# Antibody mutants against an Hfq-related protein

The target is an Hfq-related domain-containing protein from Synechococcales: MGSSPDRRSADLDTSQPGVRQIQAWIRAELPLSLQLSNGSNLSGRPLWIDPCFLAVEPEPGASPVLINRDAIVLLRSLA

Starting antibody Fv, numbered sequentially along each chain: VH: EVQLVESGGGLVKPGGSLKLSCTASGFPFSKSDMSWVRQTPEKRLEWVAFINNNGDKTYYPDTVKGRFTISRDNAENTLYLQMSSLKSEDTAIYYCARAINDDKDYWGLGTTLTVSS VL: DIQMTQSPSSLSASLGGRVTITCKASQDIKFYLAWYQHKPGKGPRLLIHYAKNLQPGIPSRFSGSGSGRDYSFSISNLEPEDVATYYCLQFRSLLSFGAGTKLELK

Predicted starting complex, target first:
């Protein structure tokens, strides 16, 4: 029985080297610096990543900031 | 121009209470996490309280936990520190500061608390 | 609580010279470390964030380095305005300052 391709919900694509690098930084709890498309900058501890967002904690106990991944121009470890 | 202006310091006897205020201007106060930091007579800096931007998370070191309460009024751009059960080791200059890990660091000039019999 | 051991407690150095201040944390703080300058009558001033990142407007003669538990702060080409007390701050877990280093010129 033939089947048409299923249209799955968007999942995080861990085959991408950039995604794996960010996941490694999350596991290591290393601080990141982000340059955003609106010209602003943000730094902090990466918490998690999903298909749409990267979550960053700018200070221990501070409210997390969810960054639209499409808005990231430059991302680097501050380590 | 960013300004953080602390007030409410003074001389208090041990066991007494005092409330400090800090009025903020020149930056989006309601979007900023805030801290109180004190400088002791021995010139040590000590963090004493943290509050997040909307006020629903607060943190304290063990040395002041249960005696100090940080609060904020975002409509009045004002940060508070309610202090009770004051001890001589609470004698210090108290600074209002925007959260330390922001890209732009803002501190007030401080207000002095002296706890003495 | 993370304890910060800052050394030395005081320094005396010549104009144009170089000084180095160290901070050791009681546990790995993963670059979550800042360096502050404090002068009497003023609020503290952030110089270096995340161990090595110079704040805007801070001269490049200030620098920071280190990793894990061990961090260093250096001033080269010392100038008269560098007379101050310097503090490290860990912000990995809550907040803890080092005891400070008073810098004087000879």
């Amino acid at each position: 029985m033939g089947s048409s391709p299923d249209r799955r919900s968007a999942d995080l694509d861990t085959s991408q080297p950039g995604v794996r690098q960010i996941q490694a930084w999350i596991r290591a709890e290393l601080p990141l610096s982000l340059q955003l498309s609106n010209g602003s900058n943000l730094s902090g501890r990466p918490l998690w990543i999903d298909p749409c967002f990267l979550a960053v904690e700018p200070e221990p106990g501070a409210s997390p900031v969810l960054i639209n991944r499409d808005a990231i121009v430059l991302l680097r470890s501050l380590a | 121009e960013v300004q953080l202006v602390e007030s409410g310091g003074g001389l208090v006897k041990p066991g007494g209470s005092l409330k400090l205020s800090c009025t903020a201007s020149g930056f989006p106060f309601s979007k900023s996490d805030m801290s109180w930091v004190r400088q002791t007579p021995e010139k040590r800096l000590e963090w004493v309280a943290f509050i997040n931007n909307n006020g629903d998370k607060t943190y304290y070191p063990d040395t002041v936990k249960g005696r100090f309460t940080i609060s904020r009024d975002n409509a009045e751009n004002t940060l508070y520190l309610q202090m009770s059960s004051l001890k001589s080791e609470d004698t210090a200059i108290y600074y209002c500061a925007r959260a330390i890990n922001d890209d732009k660091d803002y501190w007030g000039l401080g207000t002095t608390l002296t706890v003495s019999s | 609580d993370i304890q910060m051991t800052q050394s030395p407690s005081s320094l005396s150095a010549s104009l144009g010279g170089r000084v180095t201040i160290t901070c050791k944390a009681s546990q790995d703080i993963k670059f979550y470390l800042a360096w502050y300058q404090h002068k009497p009558g003023k609020g503290p001033r952030l110089l270096i964030h995340y161990a090595k990142n110079l704040q805007p407007g801070i001269p490049s003669r200030f620098s920071g380095s280190g990793s894990g538990r061990d961090y260093s702060f250096s001033i080269s080409n010392l100038e008269p305005e560098d007379v101050a007390t310097y503090y490290c701050l860990q912000f990995r877990s809550l907040l803890s300052f080092g005891a400070g280093t008073k810098l004087e010129l000879k």

Every structure and outcome here is a computed prediction, and none rests on a binding measurement.

## CDR-H3 and CDR-L1

Q: What does heavy-chain N101→S / light-chain Y32→W do to the starting design?

A: Computed binding goes down. Heavy-chain N101 lay against target P58 and E59, with a backbone hydrogen bond to E59. Light-chain Y32 hydrogen-bonded to the target's E29 backbone and rested on P31 and R45. The mutant has no reliable pose, and either mutation could be responsible.

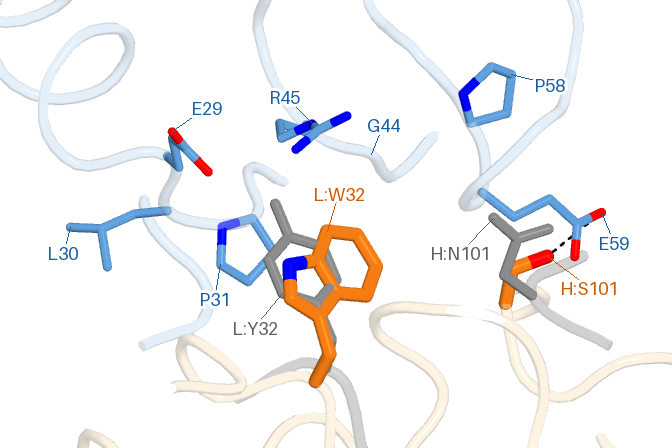
Light-chain Y32→W / heavy-chain N101→S near target E29, P31, R45, P58 and E59, with old side chains gray, new ones orange and target residues blue. In every panel, a dashed line is a polar contact in that particular model; the text follows the consensus of the predictions, so the two can differ.

Q: How does heavy-chain I100→F / light-chain Y32→M fare?

A: It is expected to be a weaker binder. Heavy-chain I100 made a backbone hydrogen bond to target E59, and methionine lacks the ring and hydroxyl of light-chain Y32. With the pose uncertain, the effects cannot be separated.

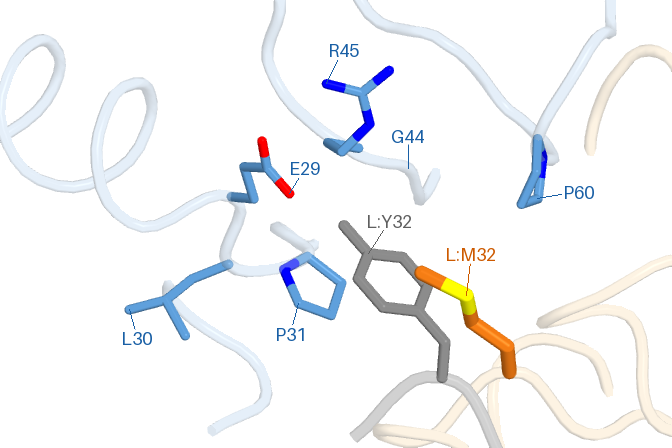
Light-chain Y32→M with target E29, P31 and R45.

Q: What about heavy-chain N101→Q alone?

A: Computed binding is essentially unchanged, and the starting design remains the running best. The longer amide keeps no steady contact with target P58 or E59, while light-chain Y32 gains packing against target E29. The asparagine's contacts therefore appear dispensable.

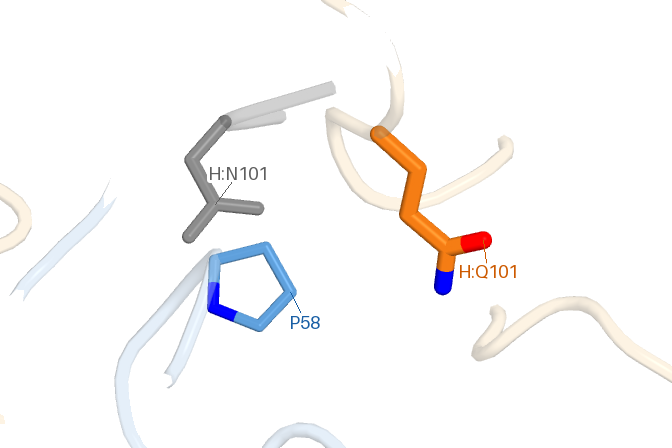
Heavy-chain N101→Q beside target P58, with the old binder superimposed on the new pose.

Q: What happens with heavy-chain N101→L?

A: Computed binding goes up, and this mutant becomes the running best. Leucine rests against target E59, although the backbone hydrogen bonds from heavy-chain positions 100 and 101 disappear. A nonpolar side chain of about asparagine's size may suit the carbon atoms of this proline-flanked glutamate.

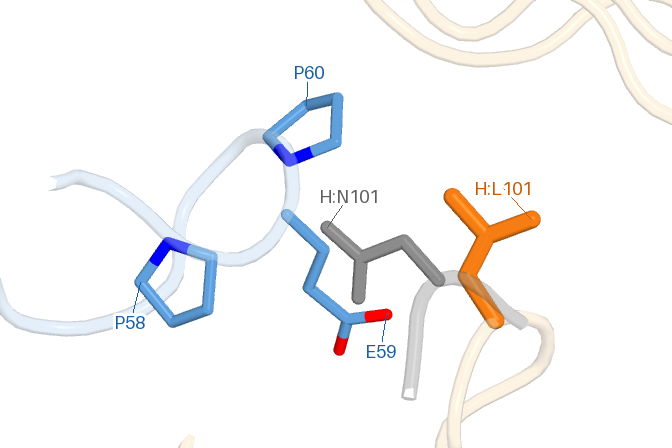
Heavy-chain N101→L with target P58, E59 and P60.

Q: With heavy-chain L101 in place, what does heavy-chain I100→K / light-chain K30→Y do?

A: A much weaker binder is expected. Heavy-chain I100 only grazed target E59, whereas light-chain K30 lay against target E29 and hydrogen-bonded to the A28 backbone. Losing a positive charge beside E29 may hurt, but the mutant's pose is too uncertain to tell.

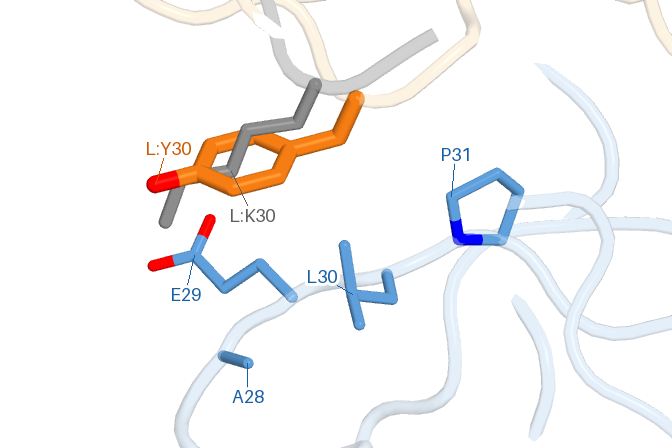
Light-chain K30→Y near target A28 and E29, with the mutant superimposed on the earlier design's pose.

Q: How does heavy-chain A99→E compare with the running best?

A: Computed binding goes down. The alanine sat just within reach of target E59, so glutamate would probably bring like charges together. That remains an inference, since no dependable pose emerges.

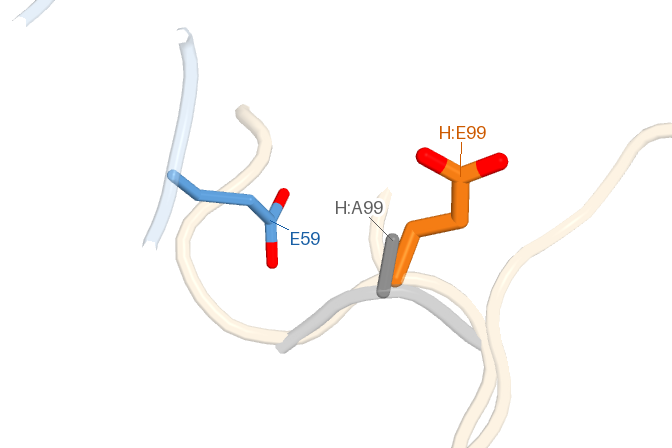
Heavy-chain A99→E beside target E59.

Q: What follows from heavy-chain L101→Y?

A: Computed binding drops sharply. Leucine fitted against target E59, but the tyrosine mutant cannot be placed with confidence. Since asparagine, glutamine and leucine are all accommodated, the rigid ring may be too bulky here.

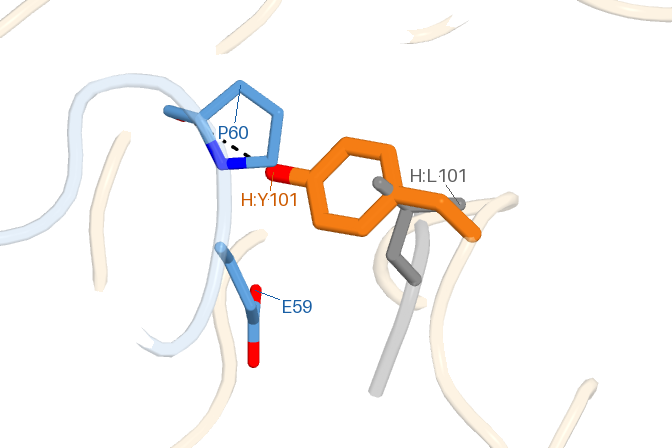
Heavy-chain L101→Y with target E59 and P60.

Q: What is the effect of heavy-chain A99→I / light-chain F31→L?

A: This mutant is expected to be a far weaker binder. Isoleucine adds bulk near target E59, while leucine removes the ring that lay against target L30, P31 and A79. Crowding or lost packing could each explain the result, and the unsettled pose cannot distinguish them.

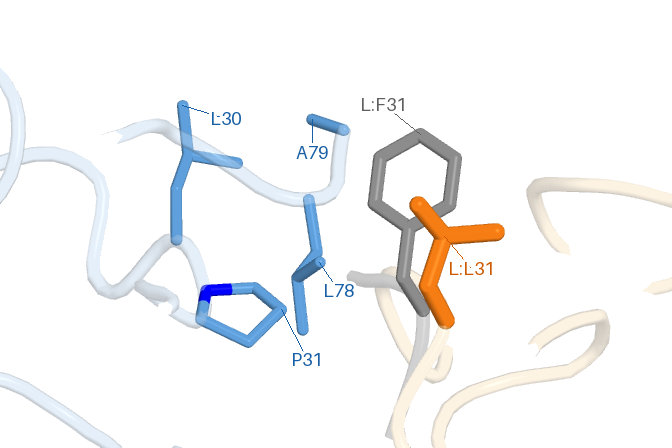
Light-chain F31→L with target L30, P31, L78 and A79.

## CDR-L3 and CDR-L2

Q: What does light-chain R92→Y do?

A: It is expected to be a stronger binder and becomes the running best. Arginine formed a salt bridge with target E29 but, in the starting design, also sat near the positive target R45. Tyrosine lies against both, hydrogen-bonding to E29 and making a backbone hydrogen bond with R45. Light-chain K30 now supplies a salt bridge to E29. A neutral, polar ring seems well matched to these opposite charges.

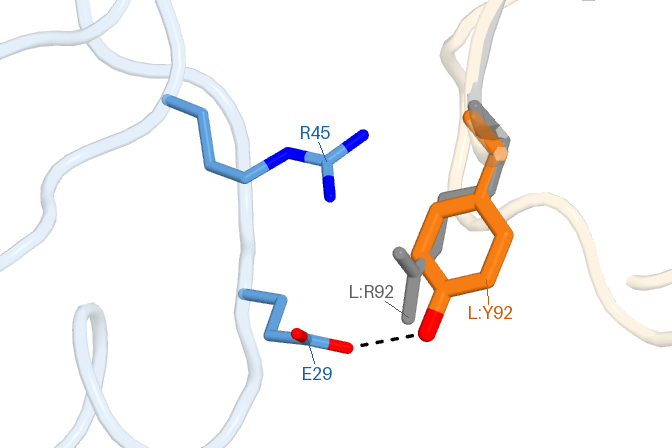
Light-chain R92→Y with target E29 and R45.

Q: How does light-chain Y50→L fare?

A: Computed binding goes down. Leucine touches the same target residues as tyrosine, P31, S43 and L78, while light-chain F31 trades target L30 for L78. These contacts do not clearly explain the decline, though a flat ring may cover the patch better.

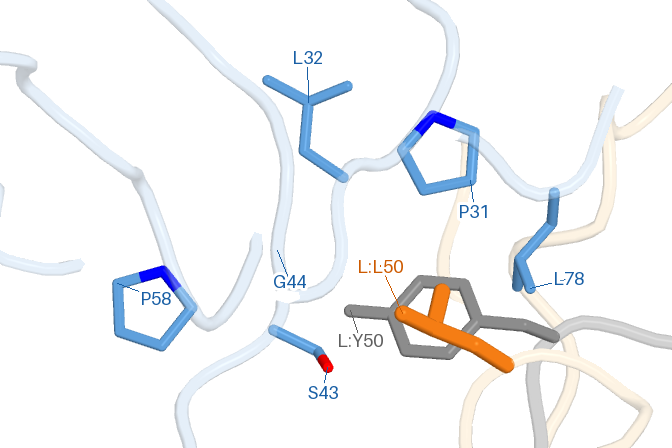
Light-chain Y50→L with target P31, S43 and L78.

Q: What comes of light-chain N53→Q?

A: Computed binding goes up, giving a new running best. Asparagine only brushed target L78, whereas glutamine settles against it. The extra methylene probably provides the reach needed to cover this nonpolar side chain.

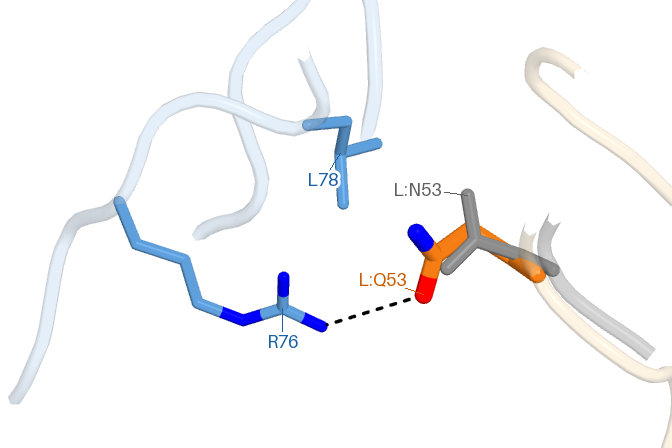
Light-chain N53→Q with target R76 and L78.

## CDR-H1 and CDR-H2

Q: What happens with heavy-chain D33→S / K57→R?

A: A stronger binder is expected, and both mutations enter the running best. Serine replaces a negative charge near target E59 with a hydrogen bond to it. Lysine scarcely reached target G61, A62 and S63, whereas arginine hydrogen-bonds to the A62 backbone and leans on S63. Relieved repulsion and added contact are both plausible causes, as neither mutation is tested alone.

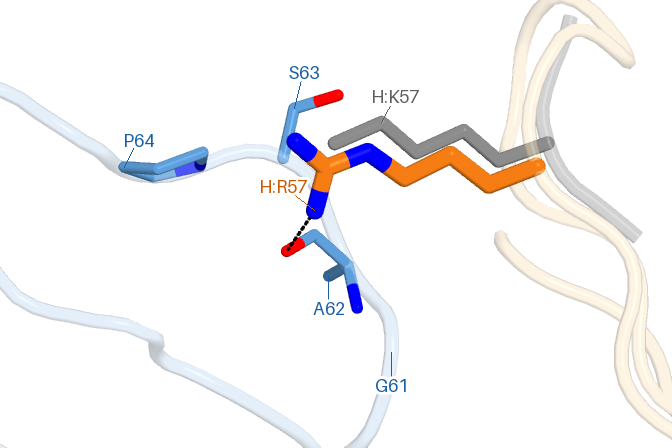
Heavy-chain K57→R with target G61, A62, S63 and P64.

## The light-chain loops around target P31

Q: What is the result of light-chain F31→L / Y92→R?

A: Computed binding falls steeply. Leucine keeps target A79 but loses L30 and P31. Arginine regains its salt bridge with target E29, yet gives up tyrosine's packing and places a positive charge near R45. Light-chain K30 swaps its salt bridge for a hydrogen bond to the target's A28 backbone, and light-chain K52 lets go of A79. The earlier single mutant favors tyrosine at 92, but leucine may add to the loss.

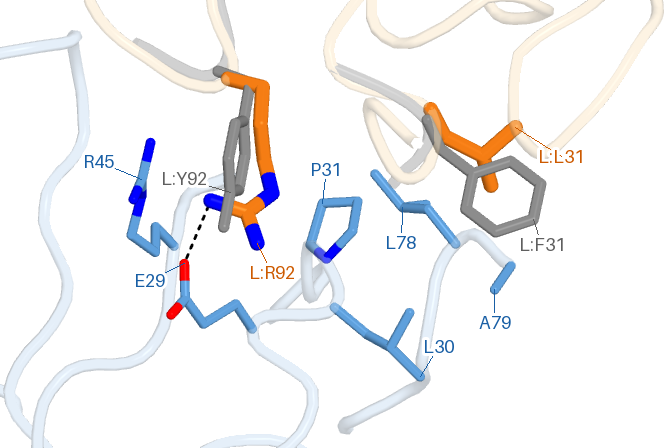
Light-chain Y92→R / F31→L with target E29, L30, P31, R45 and A79.

Q: How does light-chain Y32→F / Y50→R compare?

A: It is expected to be a much weaker binder. Both tyrosines lay against target P31. Phenylalanine lacks the hydroxyl that presumably bonded to the target's E29 backbone, and arginine brings charge to a largely nonpolar patch. No trustworthy pose is available to apportion the effect.

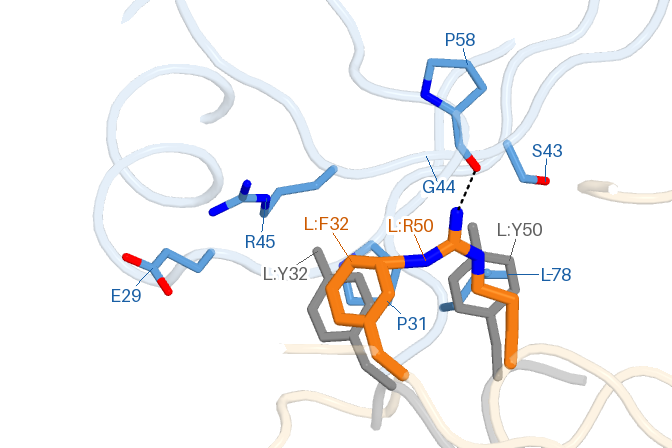
Light-chain Y50→R / Y32→F with target E29, P31, S43, R45 and L78.

Q: What about light-chain F31→L / K52→S?

A: Computed binding goes down by a large margin. Leucine again retains only target A79, and serine, apparently too short, loses lysine's hydrogen bond to the A79 backbone. Every mutant carrying F31→L is predicted to be much weaker, which implicates the ring, although this mutation never appears alone.

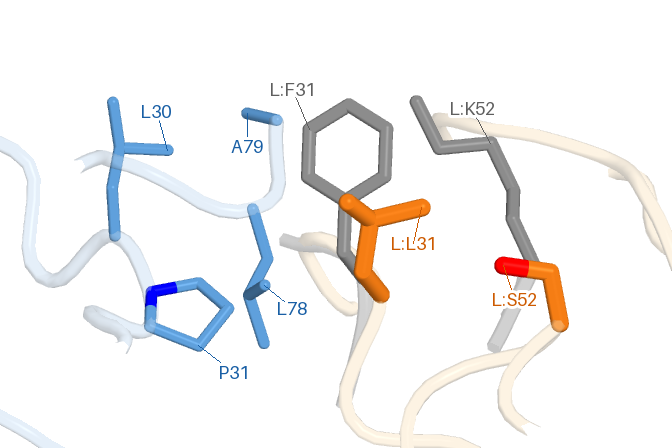
Light-chain F31→L / K52→S with target L30, P31, L78 and A79.

## The target's E59–S63 loop

Q: What does light-chain L94→W / L95→Y do?

A: Computed binding goes up, and the pair joins the running best. Light-chain L94 had no lasting contact, and L95 only skimmed target P60. Now tryptophan covers P60 and G61 while tyrosine meets P60, plausibly because aromatic faces suit proline and exposed glycine backbone.

The heavy-chain contacts shift too. Its N53 hydrogen-bonds to target S63, its A99 meets E59, and its I100 regains the backbone hydrogen bond to E59. Heavy-chain Y59 and L101 release target G61 and P60, respectively. Neither ring can be credited individually.

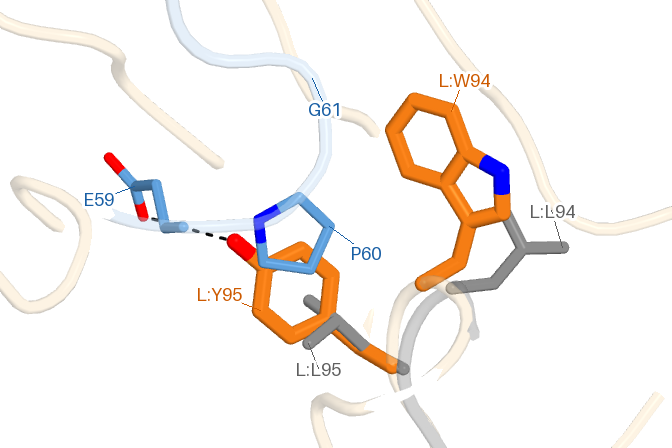
Light-chain L95→Y / L94→W with target E59, P60 and G61.

Q: What is the effect of heavy-chain S33→T?

A: Computed binding stays about level, so the running best keeps serine. By this stage serine only grazes target E59 and A62, whereas threonine touches and hydrogen-bonds to E59. However, the contacts just gained by heavy-chain N53, A99 and I100 vanish, which may cancel the benefit.

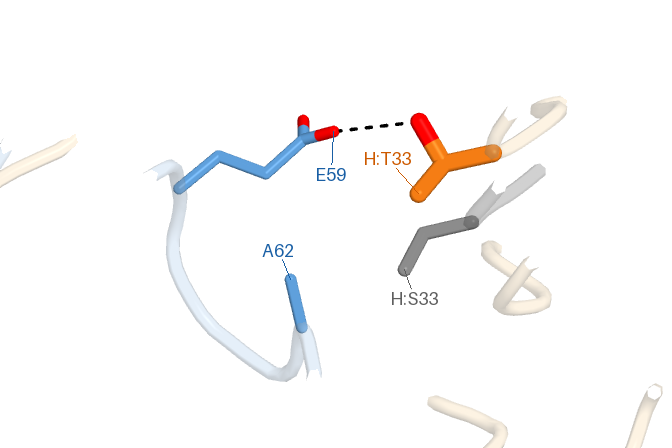
Heavy-chain S33→T with target E59 and A62.

## The whole interface

The best design carries heavy-chain D33→S / K57→R / N101→L and light-chain N53→Q / R92→Y / L94→W / L95→Y. It is expected to be a far stronger binder than the starting design, and its interface is predicted with confidence.

Its sequence is: VH: EVQLVESGGGLVKPGGSLKLSCTASGFPFSKSSMSWVRQTPEKRLEWVAFINNNGDRTYYPDTVKGRFTISRDNAENTLYLQMSSLKSEDTAIYYCARAILDDKDYWGLGTTLTVSS VL: DIQMTQSPSSLSASLGGRVTITCKASQDIKFYLAWYQHKPGKGPRLLIHYAKQLQPGIPSRFSGSGSGRDYSFSISNLEPEDVATYYCLQFYSWYSFGAGTKLELK

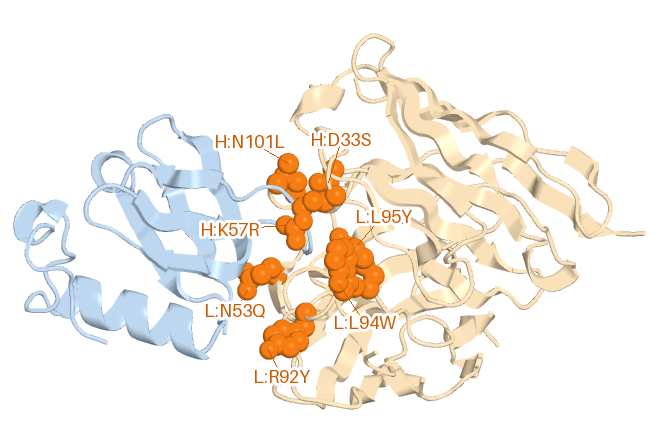
The final complex, with the target pale blue, the binder pale orange and side chains that differ from the start as orange spheres.

Around target P31, the predictions favor aromatic rings at light-chain F31, Y32 and Y50, with the clearest evidence at Y50. Neutral light-chain Y92 spans target E29 and R45, leaving light-chain K30 to pair with E29. Long polar side chains at light-chain K52 and Q53 reach the target's A79 backbone and L78.

Along the target's P58–S63 loop, they favor light-chain W94 and Y95 alongside F91, all against P60. Heavy-chain F50 and R57 end up against target G61, and heavy-chain N53 bonds to S63. Near target E59, the preferred heavy-chain residues are uncharged: serine or threonine at 33, alanine at 99, isoleucine at 100 with its backbone hydrogen bond, and a medium-sized leucine at 101.

The predictions argue against acidic side chains near target E59, arginine beside target R45, a bulky ring at heavy-chain 101, and replacing the aromatic rings around target P31 with aliphatic side chains.